# Nanobody design against a Gemmobacter Hpt domain-containing protein

Target sequence: MACAVIALSPREFLREDAGAISEICDRLGPDTAARVLARSIEDLALAVAAIATQVRLHDLADVQWHSRRVQKLALGLGLISLANVAGDLRRSHSDPTAFAAVCARLMRVASRSLVGLSREWVAGR

Starting nanobody, numbered sequentially rather than by an antibody scheme: QVQLQESGGGLVQAGGSLRLSCAASGSTSDIYAMGWYRQAPGKEREFVAGILSSGETYYADSVKGRFTISRDNDTVYLQMNSLKPEDTAVYYCAASTISLLFSPSNVAYWGQGTQVTVSS

Computed backbone of the complex, before any changes:
């Protein structure tokens, strides 16, 4: 295989642990897992949105709190790349240029990580 | 900074009922989820039931319809009806800062445990 051939699938660029959601389903059974996953995905999306709002309002204390929640929720859902970016955001608060760059990356990674999960687990059926 | 104190365990005949209580004290403002795990001899600790600060409740399939979790401020209750010998375990109160209480790795605080024994 030529070393220059890289698959550009959005899912292949993001590190995910598919076993995390499987474990939730195994522990809780299908009906309860669906409800927990829908709630957790919605909470994660709200925490990400709250970060965007608090950055605009320059409330760094709330950004740190929401970033920790994003990190924990993402890790629990197997969204490794998102958890890592949330950690990076928490560590970058003292450098305004780095903070802004990491926040932009967080928003992109969150959007990519959540779109499929939201369709599968949070659909308004 | 949070302490969880369970009470209400004991010995009961199959088909009977028990009500467990868990009082949270300390710095409880960041607690988003509280609930119960149990551990039978020789088994791993398993999720039983949880309640979110929103009031939404979740149950393991093995206890649905028999157990009811409820909350009054910082105290969470587990009403256990139609008890079976396989419900025999140490029951642990658990609290988390996120909704994913069902995984032990997401539990921020554990209680000391209360024994529930169901005789046939």
């Amino acid at each position: 295989m030529a070393c220059a051939v890289i698959a550009l699938s959005p899912r292949e660029f993001l590190r995910e642990d598919a076993g995390a959601i499987s474990e939730i389903c195994d522990r809780l059974g299908p009906d309860t897992a669906a409800r927990v996953l829908a709630r957790s995905i919605e909470d994660l999306a709200l925490a990400v949105a709250a970060i965007a709002t608090q950055v605009r309002l320059h409330d760094l204390a709330d950004v740190q709190w929401h970033s920790r929640r994003v990190q924990k929720l993402a890790l629990g859902l197997g969204l490794i790349s998102l958890a890592n970016v949330a950690g990076d955001l928490r560590r970058s608060h003292s450098d305004p240029t780095a903070f802004a760059a990491v926040c932009a990356r967080l928003m992109r990674v969150a959007s990519r990580s959540l779109v499929g999960l939201s369709r599968e687990w949070v659909a308004g059926r | 900074q949070v302490q969880l104190q369970e009470s209400g365990g004991g010995l009961v005949q199959a088909g009977g009922s028990l009500r467990l209580s868990c009082a949270a004290s300390g710095s409880t403002s960041d607690i988003y989820a509280m609930g119960w795990y149990r551990q039978a001899p020789g088994k791993e600790r398993e999720f039983v039931a949880g309640i979110l600060s929103s009031g939404e409740t979740y149950y393991a399939d093995s206890v649905k319809g028999r157990f009811t979790i409820s909350r009054d401020n910082d105290t969470v209750y587990l009403q256990m009806n139609s008890l079976k010998p396989e419900d025999t375990a140490v029951y642990y109160c658990a609290a988390s800062t996120i909704s994913l209480l069902f995984s032990p790795s997401n539990v921020a605080y554990w209680g000391q445990g209360t024994q529930v024994t169901v005789s046939s």

All structures and binding outcomes here are computed predictions, with no experimental affinity data behind them.

## Round 1: Y59D/F102I

Against the target, the Y59D/F102I variant is predicted to outperform the starting design. In CDR3, Ile102 keeps phenylalanine's contacts with target Ile24 and Leu28 but trades Val36 for Arg27, while CDR2 position 59 stays peripheral. Binder Asp61 gains a backbone hydrogen bond to target Arg27, though binder Asp30 loses its bond to target Trp65. Neither swap can be credited alone, and both are kept.

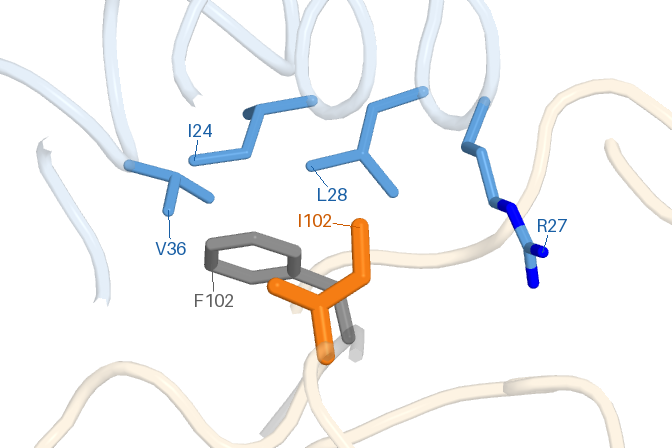
F102I beside target Ile24, Arg27, Leu28 and Val36, with the old side chain gray, the new one orange and target residues blue. Each close-up shows one of several predicted models, with close polar atoms joined by dashes; a bond that most other predictions lack is treated as absent in the text.

## Round 2: Y32H

Edited by Y32H, the binder is expected to bind about as strongly as the best design so far. The shorter histidine in CDR1 loses tyrosine's hydrogen bond to target Asp43, and binder Ser99 loses its bond to target Ser40. Both bonds appear dispensable, but Tyr32 stays.

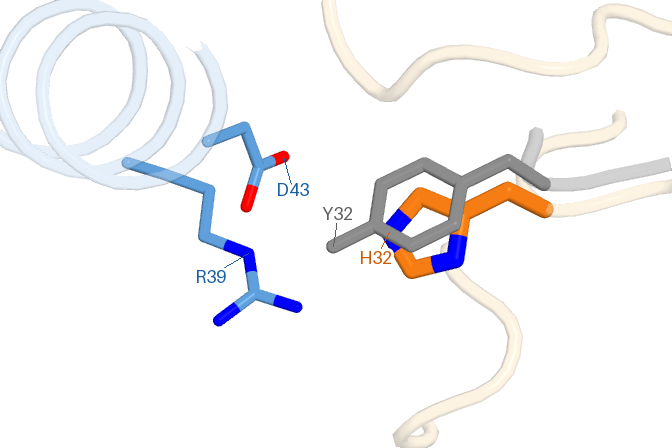
Y32H with target Arg39 and Asp43.

## Round 3: E56D/N106W

Introduced into the best design so far, E56D/N106W produces a large loss in predicted binding. No reliable complex emerges, and the pair is dropped. CDR2 Glu56 normally forms salt bridges with target Arg35 and Arg39, which the shorter aspartate may struggle to reach. Alternatively, tryptophan may crowd the CDR3 edge, where Asn106 only grazes target Lys72 and Gly76.

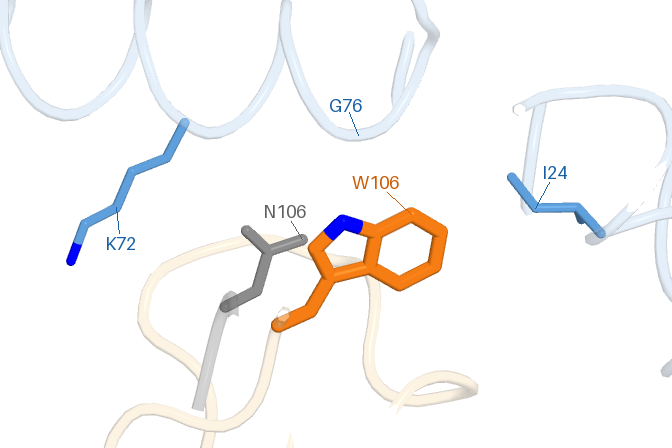
N106W with target Ile24, Lys72 and Gly76.

## Round 4: E56G

Modeling suggests that E56G greatly loosens binding. The binder has no dependable placement, so Glu56 stays. This lone swap points to the carboxylate's pairing with target Arg35 and Arg39 as an anchor, although glycine may also make CDR2 too flexible.

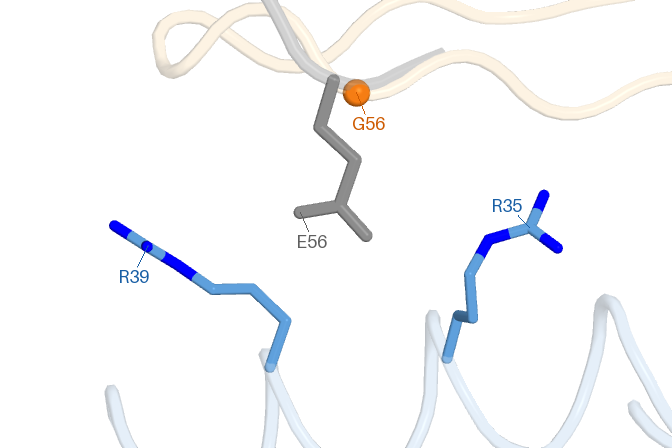
E56G with target Arg35 and Arg39.

## Round 5: E56Q/S99H/N106W

E56Q/S99H/N106W, placed in the best design so far, shifts predicted binding sharply downward. Glutamine removes the charge facing the target arginines, histidine replaces a small CDR3 serine hydrogen-bonded to target Ser40 and Asp43, and tryptophan adds bulk nearby. Without a trustworthy complex the effects cannot be separated, and all three are discarded.

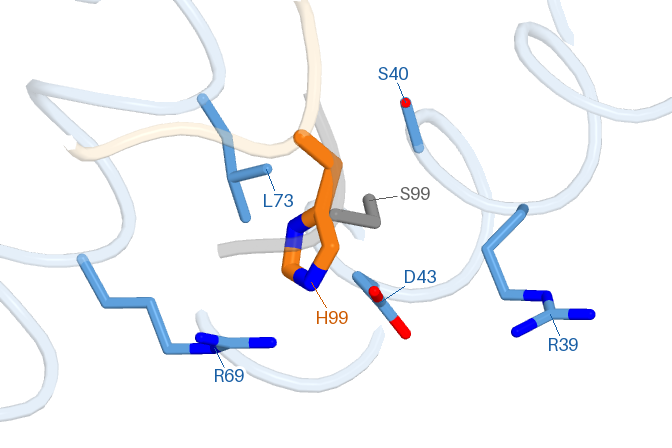
S99H with target Arg39, Ser40, Asp43, Arg69 and Leu73.

## Round 6: T97L/I98P/I102A

The T97L/I98P/I102A variant is predicted to perform far worse than the best design so far. All three CDR3 positions lose contacts: Leu97 lacks threonine's backbone hydrogen bond to target Arg69, Pro98 leaves target Arg69 and Lys72 to touch only Leu73, and Ala102 retains only target Leu28. Framework Asp61 and Lys64 also let go of target Leu28. The thinner interface plausibly explains the loss, and nothing is kept.

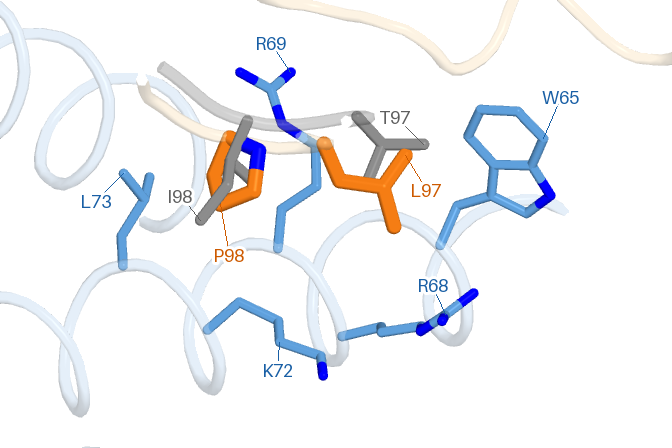
I98P and T97L with target Trp65, Arg68, Arg69, Lys72 and Leu73.

## Round 7: Y32R

With Y32R, the binder is expected to bind about as strongly as before. Arginine gives up the hydrogen bond to target Asp43 and sits near the like-charged target Arg69, while binder Ser99 again loses target Ser40. These contacts do not explain why the cost is negligible. The swap is not adopted.

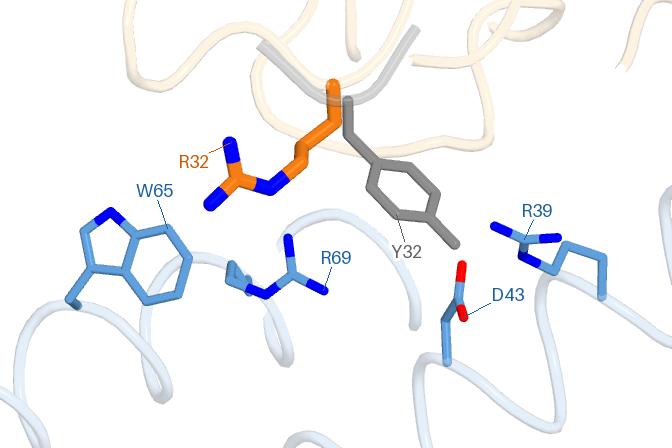
Y32R with target Arg39, Asp43, Trp65 and Arg69.

## Round 8: L52W

Introducing L52W produces a gain in predicted binding. Leucine in CDR2 rests against target Arg39, whereas tryptophan covers both Arg39 and Val36. Its broad ring suits a surface formed by an arginine and a nonpolar side chain, and the added burial probably accounts for the gain. Trp52 joins the best design so far.

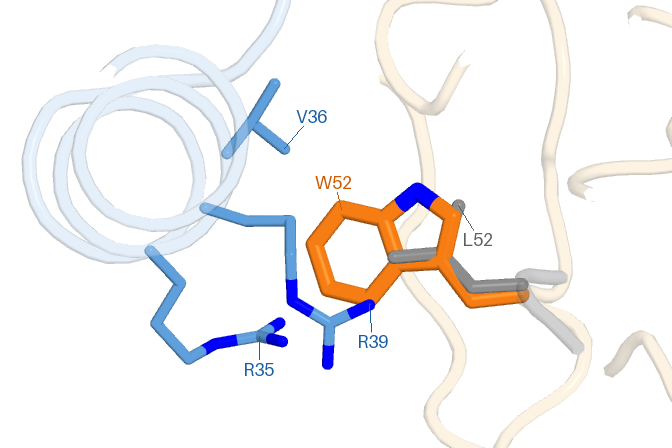
L52W with target Arg35, Val36 and Arg39.

## Round 9: Y32F/S99D

The modeled complex suggests that Y32F/S99D loosens binding considerably. Phe32 leaves target Asp43 for Arg69, and Asp99 puts a negative charge beside Asp43, where serine offered a hydrogen bond. Binder contacts with target Trp65 and Val36 also recede. Since earlier swaps at 32 were tolerated, repulsion at 99 is the likelier cause, though it is not isolated. Both are dropped.

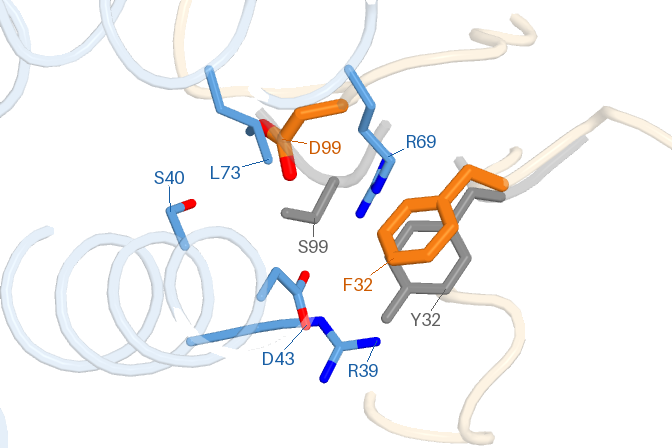
S99D and Y32F with target Arg39, Ser40, Asp43, Arg69 and Leu73.

## Round 10: Y32S/P104L/N106G

Y32S/P104L/N106G, placed in the best design so far, shifts predicted binding favorably. Ser32 gives up target Asp43, CDR3 position 104 makes no lasting contact before or after, and Gly106 only brushes target Lys72. Binder Leu100, however, now reaches target Ile24. The loop may settle differently, but the swapped residues' own contacts do not explain the gain. All three are carried forward.

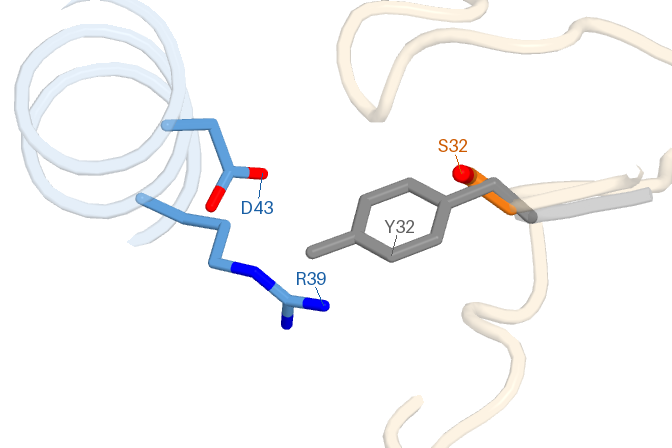
Y32S with target Arg39 and Asp43.

## Round 11: W52I/S53W/I102F

Against the target, W52I/S53W/I102F is predicted to fare far worse than the best design so far. It removes the ring covering target Val36 and Arg39, adds bulk at a CDR2 position with no stable contact, and restores phenylalanine at 102. No credible complex remains to show which matters, and the set is rejected.

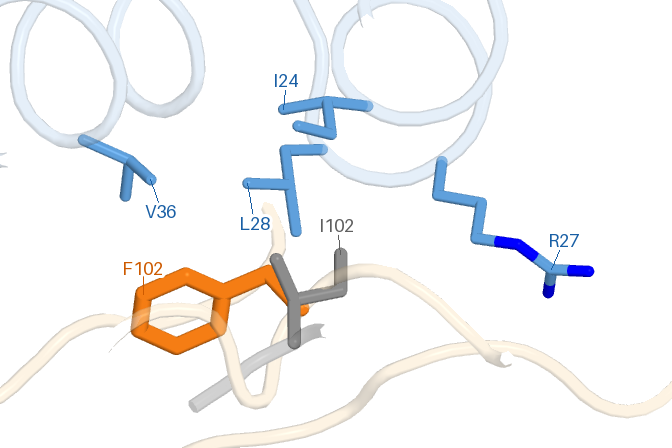
I102F with target Ile24, Arg27, Leu28 and Val36.

## Round 12: E56W

Edited by E56W, the binder is expected to bind much less strongly. The model cannot dock it with confidence. Glu56, by now paired with target Arg35 alone, is retained: an aromatic ring suits position 52 but apparently cannot replace this salt bridge.

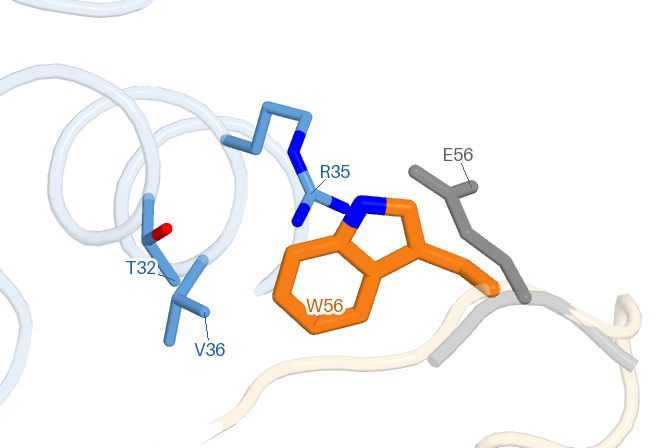
E56W laid onto the earlier design's pose, with target Thr32, Arg35 and Val36.

## Round 13: D30E/A108P

D30E/A108P produces a loss in predicted binding. CDR1 Glu30 lies against target Trp65 as aspartate did, CDR3 Pro108 skims target Lys72 as alanine did, and binder Ser99 gains contact with target Arg39. The contacts offer no explanation, though proline might strain the loop. Neither swap is kept.

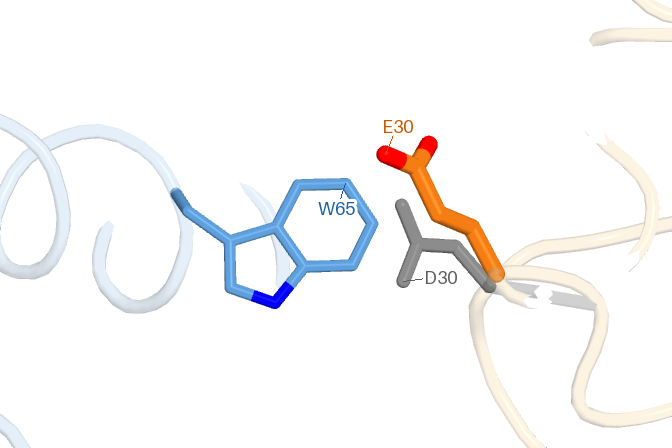
D30E with target Trp65.

## Round 14: E56R/S103A

Modeling suggests that E56R/S103A greatly loosens binding. No convincing complex forms, and the pair is set aside. CDR3 Ser103 hardly meets target Gly76, so the likelier cause is the charge reversal at 56, which would turn attraction to target Arg35 into repulsion.

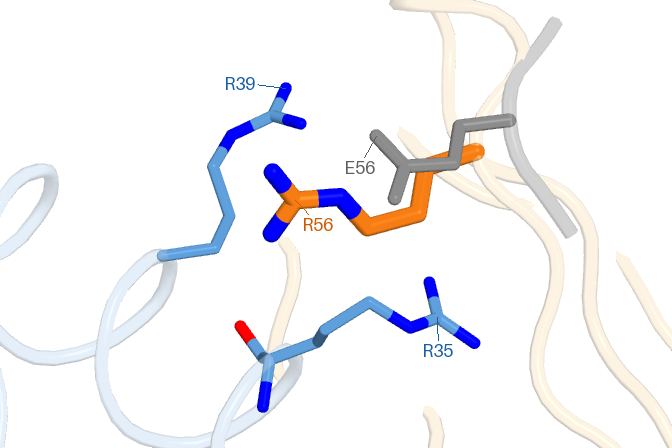
E56R laid onto the earlier design's pose, with target Arg35 and Arg39.

## Round 15: E56D/D59Y/L100G

E56D/D59Y/L100G shifts predicted binding steeply downward from the best design so far. It shortens the acid facing target Arg35, restores the peripheral Tyr59, and deletes the CDR3 leucine side chain nestled among target Ile24, Ser40, Gly76 and Leu77. The binder's placement becomes uncertain, no single swap can be blamed, and none is kept.

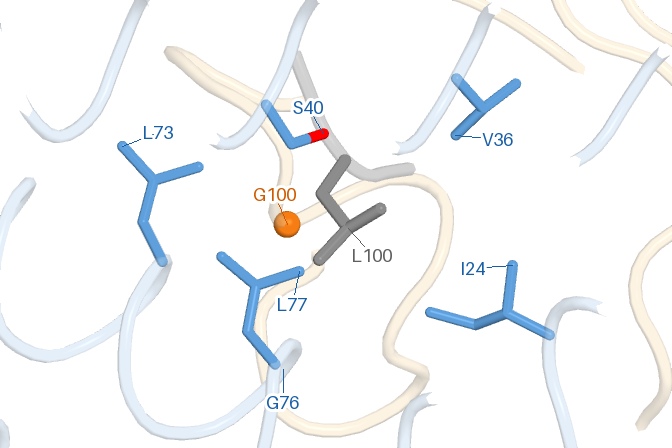
L100G laid onto the earlier design's pose, with target Ile24, Val36, Ser40, Leu73, Gly76 and Leu77.

## Round 16: D30F

The D30F variant is predicted to perform on par with the best design so far. Phenylalanine leans on target Trp65 as aspartate did, while binder Ser99 gains packing against target Asp43 and binder Leu100 loses target Ile24. An aromatic partner for Trp65 seems to bring no net benefit, so Asp30 stays.

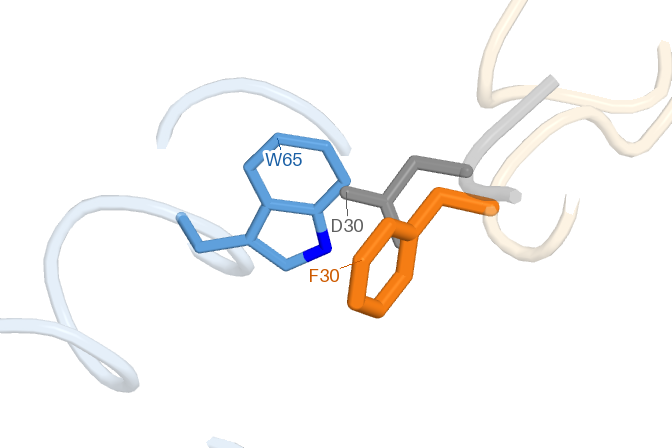
D30F with target Trp65.

## Round 17: I98T/L100F

With I98T/L100F, the binder is expected to bind far less strongly. Thr98 still meets target Arg69, Lys72 and Leu73, but offers less nonpolar surface. Phe100 loses target Leu77, perhaps because a flat ring fits this site poorly. Target Arg27 gains a backbone hydrogen bond from binder Ile102 but loses its salt bridge with framework Glu46. Either swap could be responsible, and both are dropped.

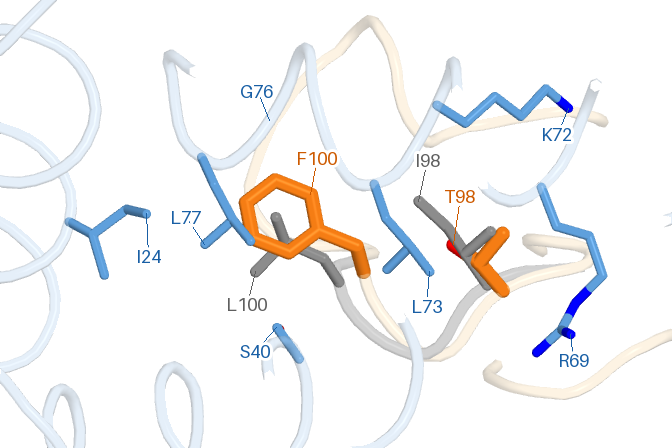
L100F and I98T with target Ile24, Ser40, Arg69, Lys72, Leu73, Gly76 and Leu77.

## Round 18: I98L/G106N

I98L/G106N produces no net change in predicted binding. Leu98 keeps isoleucine's three target partners, and Asn106 hydrogen-bonds to the backbone of target Lys72. Binder Ser99 gains target Arg39, but binder Leu100 loses target Ile24, which may offset the additions. The pair is not adopted.

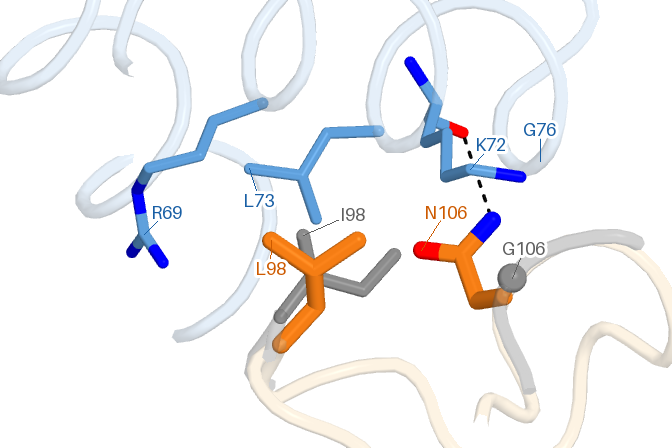
I98L and G106N with target Arg69, Lys72, Leu73 and Gly76.

## What the predictions favor

The best design overall comes from round 10 and carries Y32S/L52W/Y59D/F102I/P104L/N106G. It has a confidently modeled interface and is predicted to bind far better than the start.

Final sequence: QVQLQESGGGLVQAGGSLRLSCAASGSTSDISAMGWYRQAPGKEREFVAGIWSSGETYDADSVKGRFTISRDNDTVYLQMNSLKPEDTAVYYCAASTISLLISLSGVAYWGQGTQVTVSS

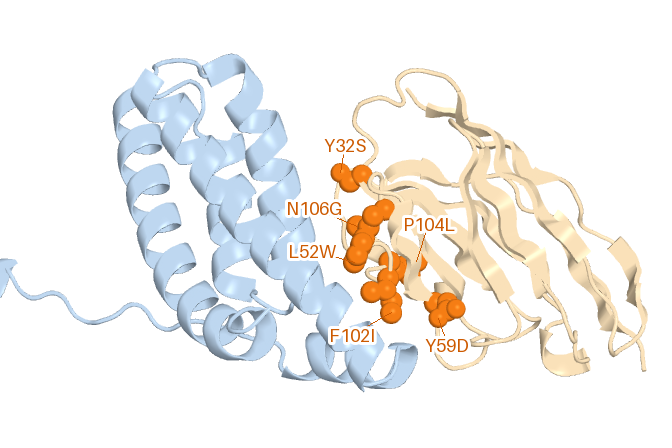
The final complex, with the target pale blue, the binder pale orange and side chains that differ from the start as orange spheres.

On this largely helical surface, the predictions favor glutamate at binder position 56, facing target Arg35; every variant replacing it fares far worse, even those with aspartate. Tryptophan at 52, over target Val36 and Arg39, is the only gain traced to a single swap.

In CDR3, where the evidence comes from combined swaps, they favor branched nonpolar residues: isoleucine or leucine at 98 against target Arg69, Lys72 and Leu73, leucine at 100 between target Ile24 and Leu77, and isoleucine at 102 beside target Leu28. Thr97 and a small, neutral Ser99 supply hydrogen bonds to target Arg69 and Asp43. Framework Glu46, Phe47, Asp61 and Lys64 hold target Arg27, Leu28 and Thr32, and CDR2 Thr57 and Tyr58 meet target Arg35 and Val36, though none of these is varied.

Binder positions 30 and 32 appear more permissive. The changes to avoid are replacing Glu56, placing an acid beside target Asp43, and trading the aliphatic CDR3 side chains for smaller, polar or, more tentatively, aromatic ones.